# Designing a nanobody against ribosomal protein uL10

The target is large ribosomal subunit protein uL10 from Chloroflexota.

Target sequence: MPITRAKKEALVADLTERSQRAQAIIFTEYRGLTVAEMTDFRRQLREKAPGSVYMVAKNTLLRLALSQAGLPVPEELLTGPTAVLFAEEDPAAAAKTLLAFAKDHELLKVKGGIVTGQIVDEAGIEALSKLPSREELLATLIATIQAPAQKLVMLLQAPQRDLILTLKAYAEQGAE

Starting nanobody, numbered sequentially along the chain: EVQLVESGGGLVQAGGSLRLSCVASGINSLLLLMAWYRQPPGNERDWVATIYLRTTFYADSVKGRFTVSRDNAKNTLYLQMNSLEPEDTATYYCWDILKKIWGQGTLVTVSS

Every structure here is predicted, and every binding outcome is computed from those structures rather than measured.

Step 1. Q: Binder Tyr52 contacts target Leu131, Pro132, Arg134 and Leu137, while binder Arg54 touches Gln23; they hydrogen-bond to the backbones of Pro132 and Ala22, respectively. What follows from changing tyrosine 52 to phenylalanine and arginine 54 to methionine? A: The pair is predicted to weaken binding, so the starting design remains the incumbent. The pose shifts and both hydrogen bonds vanish, probably because neither new side chain can donate one.

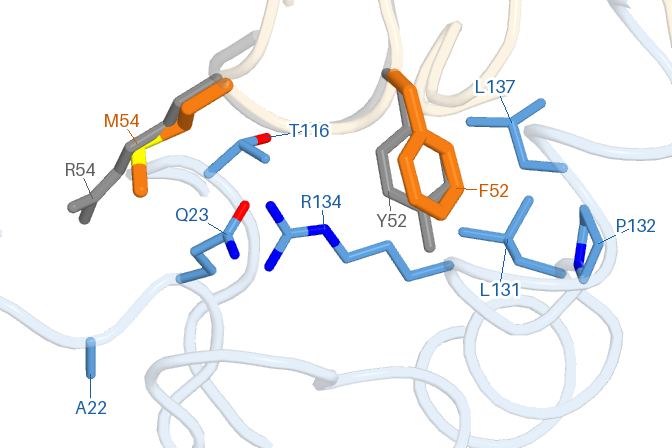
Tyrosine 52 to phenylalanine and arginine 54 to methionine, with old side chains gray, new ones orange, and target residues including Ala22 and Pro132 blue. Dashes in these pictures mark polar contacts in a single prediction; the text follows the consensus of the predictions, so the two can differ.

Step 2. Q: Binder Phe57 rests on target Leu137, Leu138 and Leu141, while binder Ile97 has no lasting contact. What about phenylalanine 57 to tyrosine with isoleucine 97 to glutamate? A: Predicted binding strengthens, and both substitutions are kept. In a shifted pose, Tyr57 covers the same leucines, Glu97 finds no steady partner, and binder Leu98 reaches target Lys130. Other contacts are lost, leaving the gain without a clear explanation.

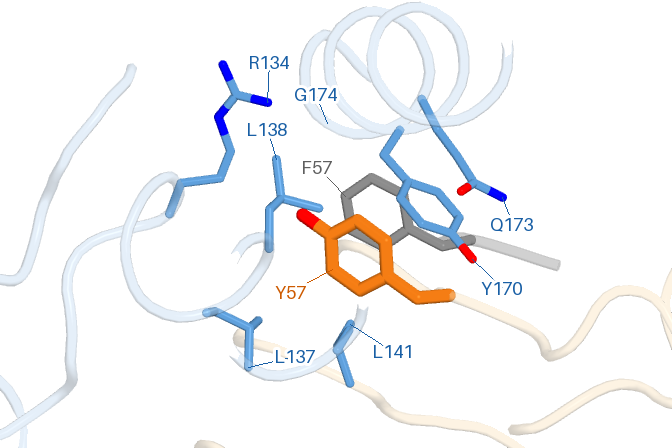
Phenylalanine 57 to tyrosine, with target Leu137, Leu138 and Leu141.

Step 3. Q: Binder Leu30 meets target Val120 and Gly124, while binder Leu33, Tyr52 and Tyr57 share target Leu137. Suppose we change leucine 30 to glutamine, leucine 33 to arginine, tyrosine 52 to glutamate and tyrosine 57 to threonine? A: Binding is predicted to weaken greatly. No reliable pose emerges, but polar and charged groups plausibly suit this greasy surface poorly.

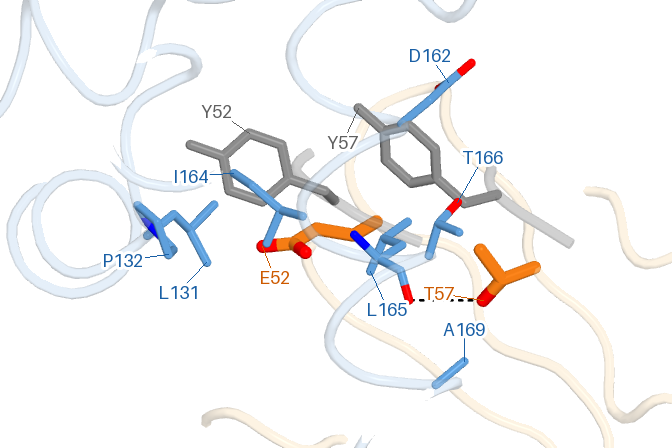
Tyrosine 52 to glutamate and tyrosine 57 to threonine, with target Leu131, Pro132 and Leu165.

Step 4. Q: Binder Tyr52, Leu53 and Leu98 surround target Leu131; binder Tyr58 has no steady partner. What comes of tyrosine 52 to glutamine, leucine 53 to lysine, tyrosine 58 to serine and leucine 98 to phenylalanine? A: Much weaker binding is predicted. The binder cannot be placed with confidence, so disrupted packing around Leu131 is only a guess.

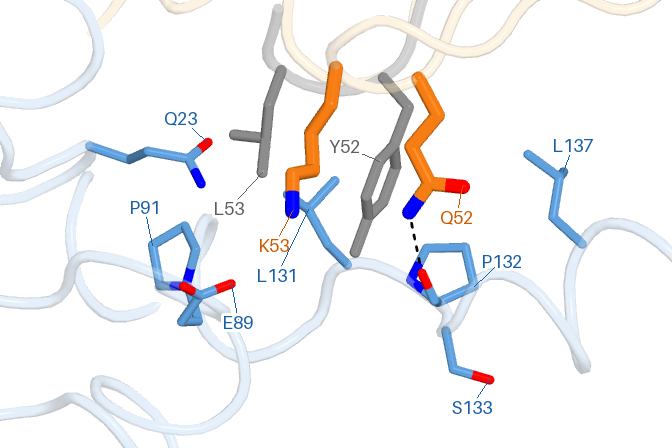
Tyrosine 52 to glutamine and leucine 53 to lysine, with target Pro91, Leu131 and Pro132.

Step 5. Q: In the binder, Ser29 grazes target Gln118, Leu32 touches Ala127, Leu128 and Leu131, Thr55 lacks a stable contact, and Tyr57 covers its leucines. How do serine 29 to threonine, leucine 32 to phenylalanine, threonine 55 to glutamate and tyrosine 57 to phenylalanine fare? A: Together they are predicted to strengthen binding, and all enter the incumbent. Phe32 additionally reaches target Val115, and Glu55 forms a salt bridge with target Arg134. Phe57 keeps the leucine contacts, and Thr29 has no steady partner. Fuller packing and charge pairing may both help.

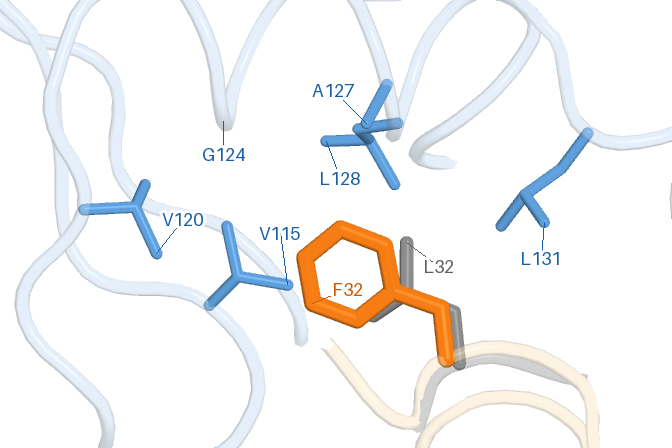
Leucine 32 to phenylalanine, with target Val115, Ala127, Leu128 and Leu131.

Step 6. Q: With binder Phe32 reaching target Val115 and binder Glu55 paired with Arg134, what if we revert phenylalanine 32 to leucine and glutamate 55 to threonine? A: The reversal is predicted to weaken binding. Leu32 loses Val115, and Thr55 offers Arg134 a hydrogen bond in place of the salt bridge. This suggests the pair matters, without separating their contributions.

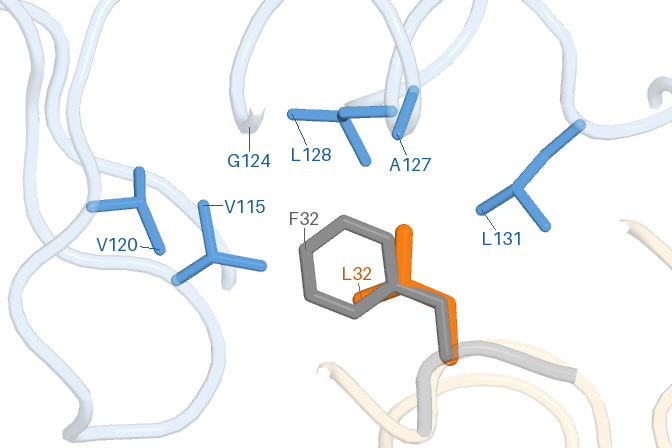
Phenylalanine 32 to leucine, with target Val115, Leu128 and Leu131.

Step 7. Q: Binder Tyr52 hydrogen-bonds to the target backbone at Pro132 and Arg134, as binder Arg54 does at Ala22. What happens with tyrosine 52 to phenylalanine and arginine 54 to proline? A: Predicted binding weakens sharply. The pose shifts and those bonds disappear, although Phe52 still lies against Arg134 and Leu137. Proline may also distort the loop by restricting its backbone.

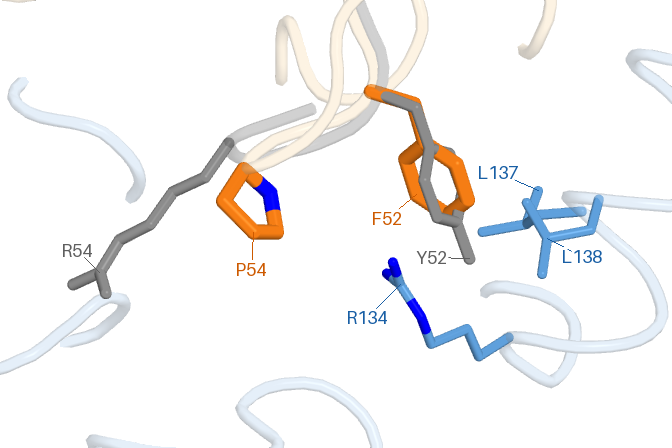
Tyrosine 52 to phenylalanine and arginine 54 to proline, with the old binder overlaid on the new pose beside target Arg134, Leu137 and Leu138.

Step 8. Q: Binder Phe32 and Leu33 share target Leu131, while binder Glu55 and Phe57 meet the helix running through Arg134 and Leu141. What about phenylalanine 32 to glutamine, leucine 33 to tyrosine, glutamate 55 to tryptophan and phenylalanine 57 to tyrosine? A: This set is predicted to weaken binding. Both tyrosines preserve the earlier contacts in a shifted pose, but Gln32 leaves target Ala127, Leu128 and Leu131, and Trp55 cannot form a salt bridge. New hydrogen bonds apparently fail to compensate.

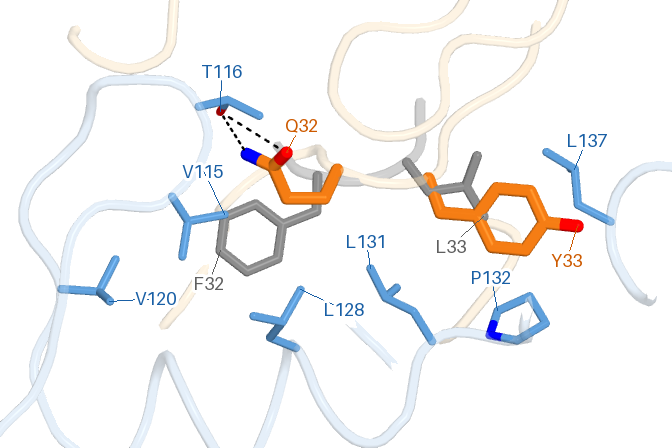
Phenylalanine 32 to glutamine and leucine 33 to tyrosine, with target Val115, Thr116 and Leu131.

Step 9. Q: Binder Glu55 pairs with target Arg134, and binder Phe57 spans Leu137, Leu138 and Leu141. What do glutamate 55 to tyrosine and phenylalanine 57 to valine do? A: Weaker binding is predicted. Tyr55 touches target Gln23 and Arg134 without pairing charges, and the shorter Val57 misses Leu137. Either loss could be responsible.

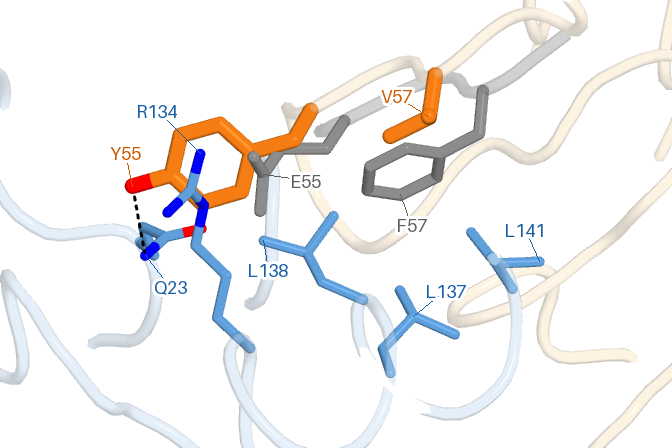
Glutamate 55 to tyrosine and phenylalanine 57 to valine, with target Arg134, Leu137 and Leu141.

Step 10. Q: Binder Phe32 and Leu53 both press against target Leu128 and Leu131. Suppose we change phenylalanine 32 to aspartate and leucine 53 to proline? A: Binding is predicted to weaken greatly. The binder adopts a different pose in which both new residues contact only target Thr116. Removing so much nonpolar surface and adding a charge probably undermines the hydrophobic centre.

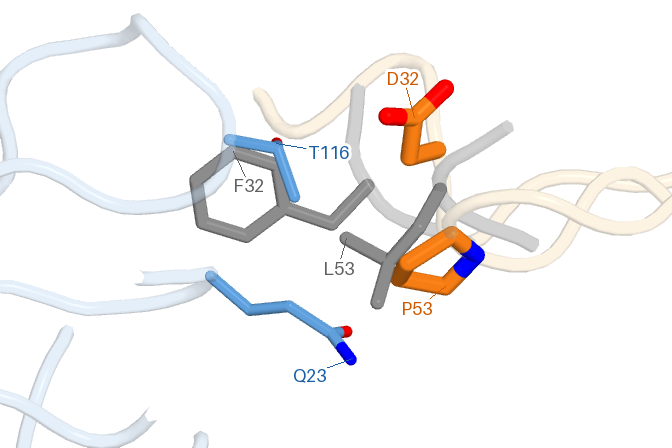
Phenylalanine 32 to aspartate and leucine 53 to proline, with the old binder overlaid on the new pose beside target Gln23 and Thr116.

Step 11. Q: Binder Tyr52 bonds to the target backbone and touches Leu131, while binder Leu98 leans on Lys130 and Leu131. What follows from tyrosine 52 to asparagine and leucine 98 to tyrosine? A: The prediction is far weaker binding. Asn52 retains only target Leu137, and Tyr98 meets target Ala127 and Lys130. Both lose Leu131, and asparagine seems too short to make tyrosine's hydrogen bonds.

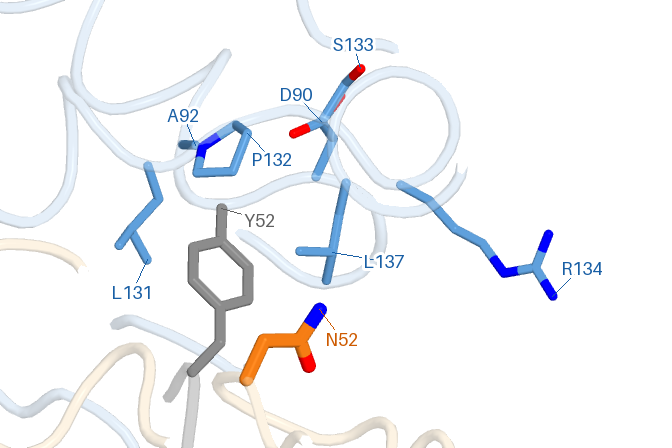
Tyrosine 52 to asparagine, with target Leu131, Pro132, Arg134 and Leu137.

Step 12. Q: Binder Leu30 only brushes the target around Val120, whereas binder Leu53 nestles among Pro91, Thr116, Leu128 and Leu131. How do leucine 30 to tyrosine and leucine 53 to threonine fare? A: They are predicted to weaken binding. Tyr30 gains packing and hydrogen bonds to target Asp121 and Gly124, while Thr53 bonds to target Gln23 but loses both leucines. The central loss seems to outweigh these additions.

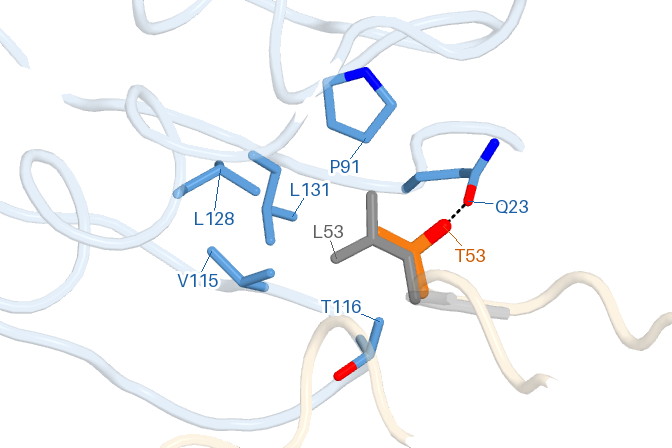
Leucine 53 to threonine, with target Gln23, Pro91, Leu128 and Leu131.

Step 13. Q: Binder Phe32, Leu53 and Leu98 converge on target Leu131, and binder Arg54 bonds to Ala22. What comes of phenylalanine 32 to leucine, leucine 53 to asparagine, arginine 54 to valine and leucine 98 to glutamate? A: Predicted binding weakens steeply. In a shifted pose, Leu32 still holds Leu131, but Asn53 turns to target Gln23, Val54 loses the Ala22 bond, and Glu98 scarcely makes contact. Poorer hydrophobic coverage likely contributes.

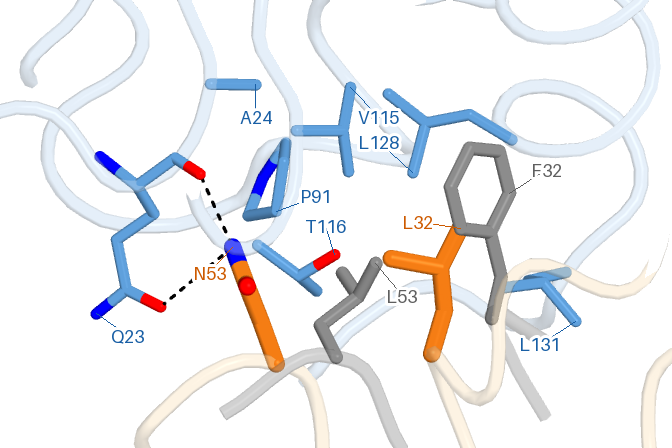
Phenylalanine 32 to leucine and leucine 53 to asparagine, with target Gln23, Val115 and Leu131.

Step 14. Q: The same binder trio surrounds target Leu131, while binder Phe57 covers Leu137, Leu138 and Leu141. What about phenylalanine 32 to leucine, leucine 53 to phenylalanine, phenylalanine 57 to isoleucine and leucine 98 to asparagine? A: These substitutions are predicted to weaken binding greatly. The pose shifts, Ile57 merely skims the helix, and binder Tyr52 loses Leu131. Phe53 still touches Leu131, though its bulk may displace its neighbours.

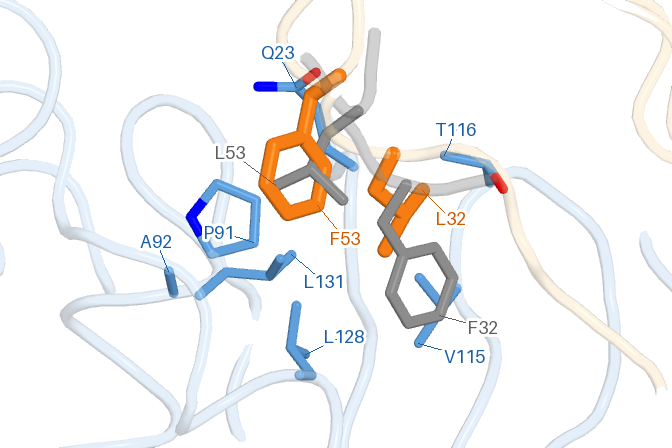
Leucine 53 to phenylalanine and phenylalanine 32 to leucine, with target Pro91, Leu128 and Leu131.

Step 15. Q: Binder Leu33, Arg54, Glu55 and Leu98 have target partners including Leu137, Ala22, Arg134 and Leu131, respectively. What happens with leucine 33 to isoleucine, arginine 54 to valine, glutamate 55 to aspartate and leucine 98 to aspartate? A: Far weaker binding is predicted. Asp55 keeps the salt bridge as the pose shifts, but the other listed contacts disappear. Charge pairing alone apparently cannot sustain the interface.

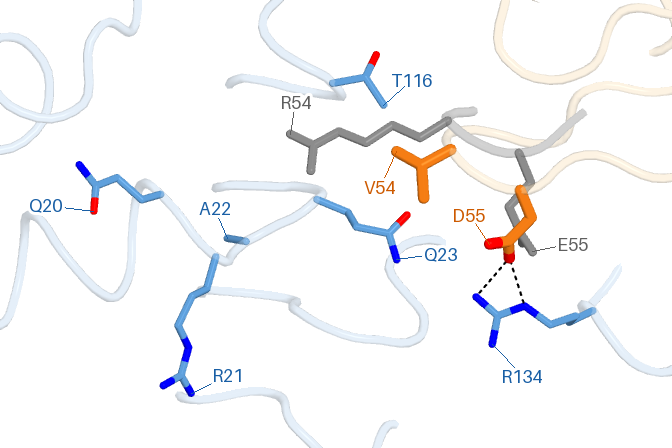
Arginine 54 to valine and glutamate 55 to aspartate, with target Ala22, Gln23 and Arg134.

The best design is the incumbent from step 5, predicted to bind far more strongly than the start. It carries serine 29 to threonine, leucine 32 to phenylalanine, threonine 55 to glutamate and isoleucine 97 to glutamate.

Final sequence: EVQLVESGGGLVQAGGSLRLSCVASGINTLLFLMAWYRQPPGNERDWVATIYLRETFYADSVKGRFTVSRDNAKNTLYLQMNSLEPEDTATYYCWDELKKIWGQGTLVTVSS

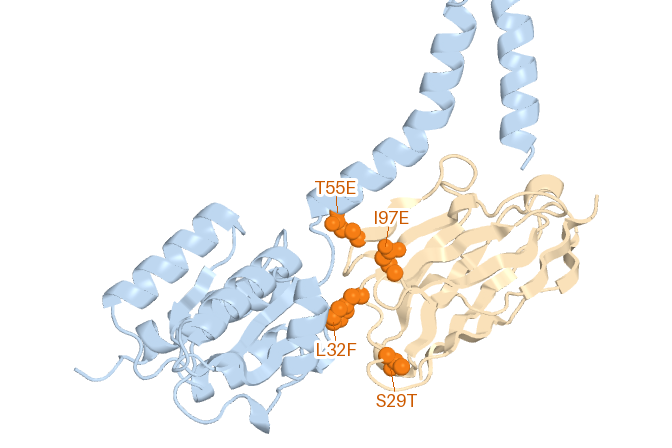
The final complex, with the target pale blue, the binder pale orange, and side chains that differ from the start as orange spheres.

The predictions favor hydrophobic cover around target Leu131, supplied by binder Phe32, Leu33, Leu53 and Leu98. They also favor phenylalanine or tyrosine at binder position 57, lying across target Leu137, Leu138 and Leu141, with binder Trp47 adding contact to Leu141.

Polar groups are favored where they have specific partners: binder Tyr52 and Arg54 with the target backbone, and binder Glu55 with target Arg134. Because substitutions came in groups, these individual preferences remain inferences. On this evidence, avoid polar or charged replacements in the hydrophobic cluster, proline at binder positions 53 and 54, smaller side chains at 57, and the loss of tyrosine at 52.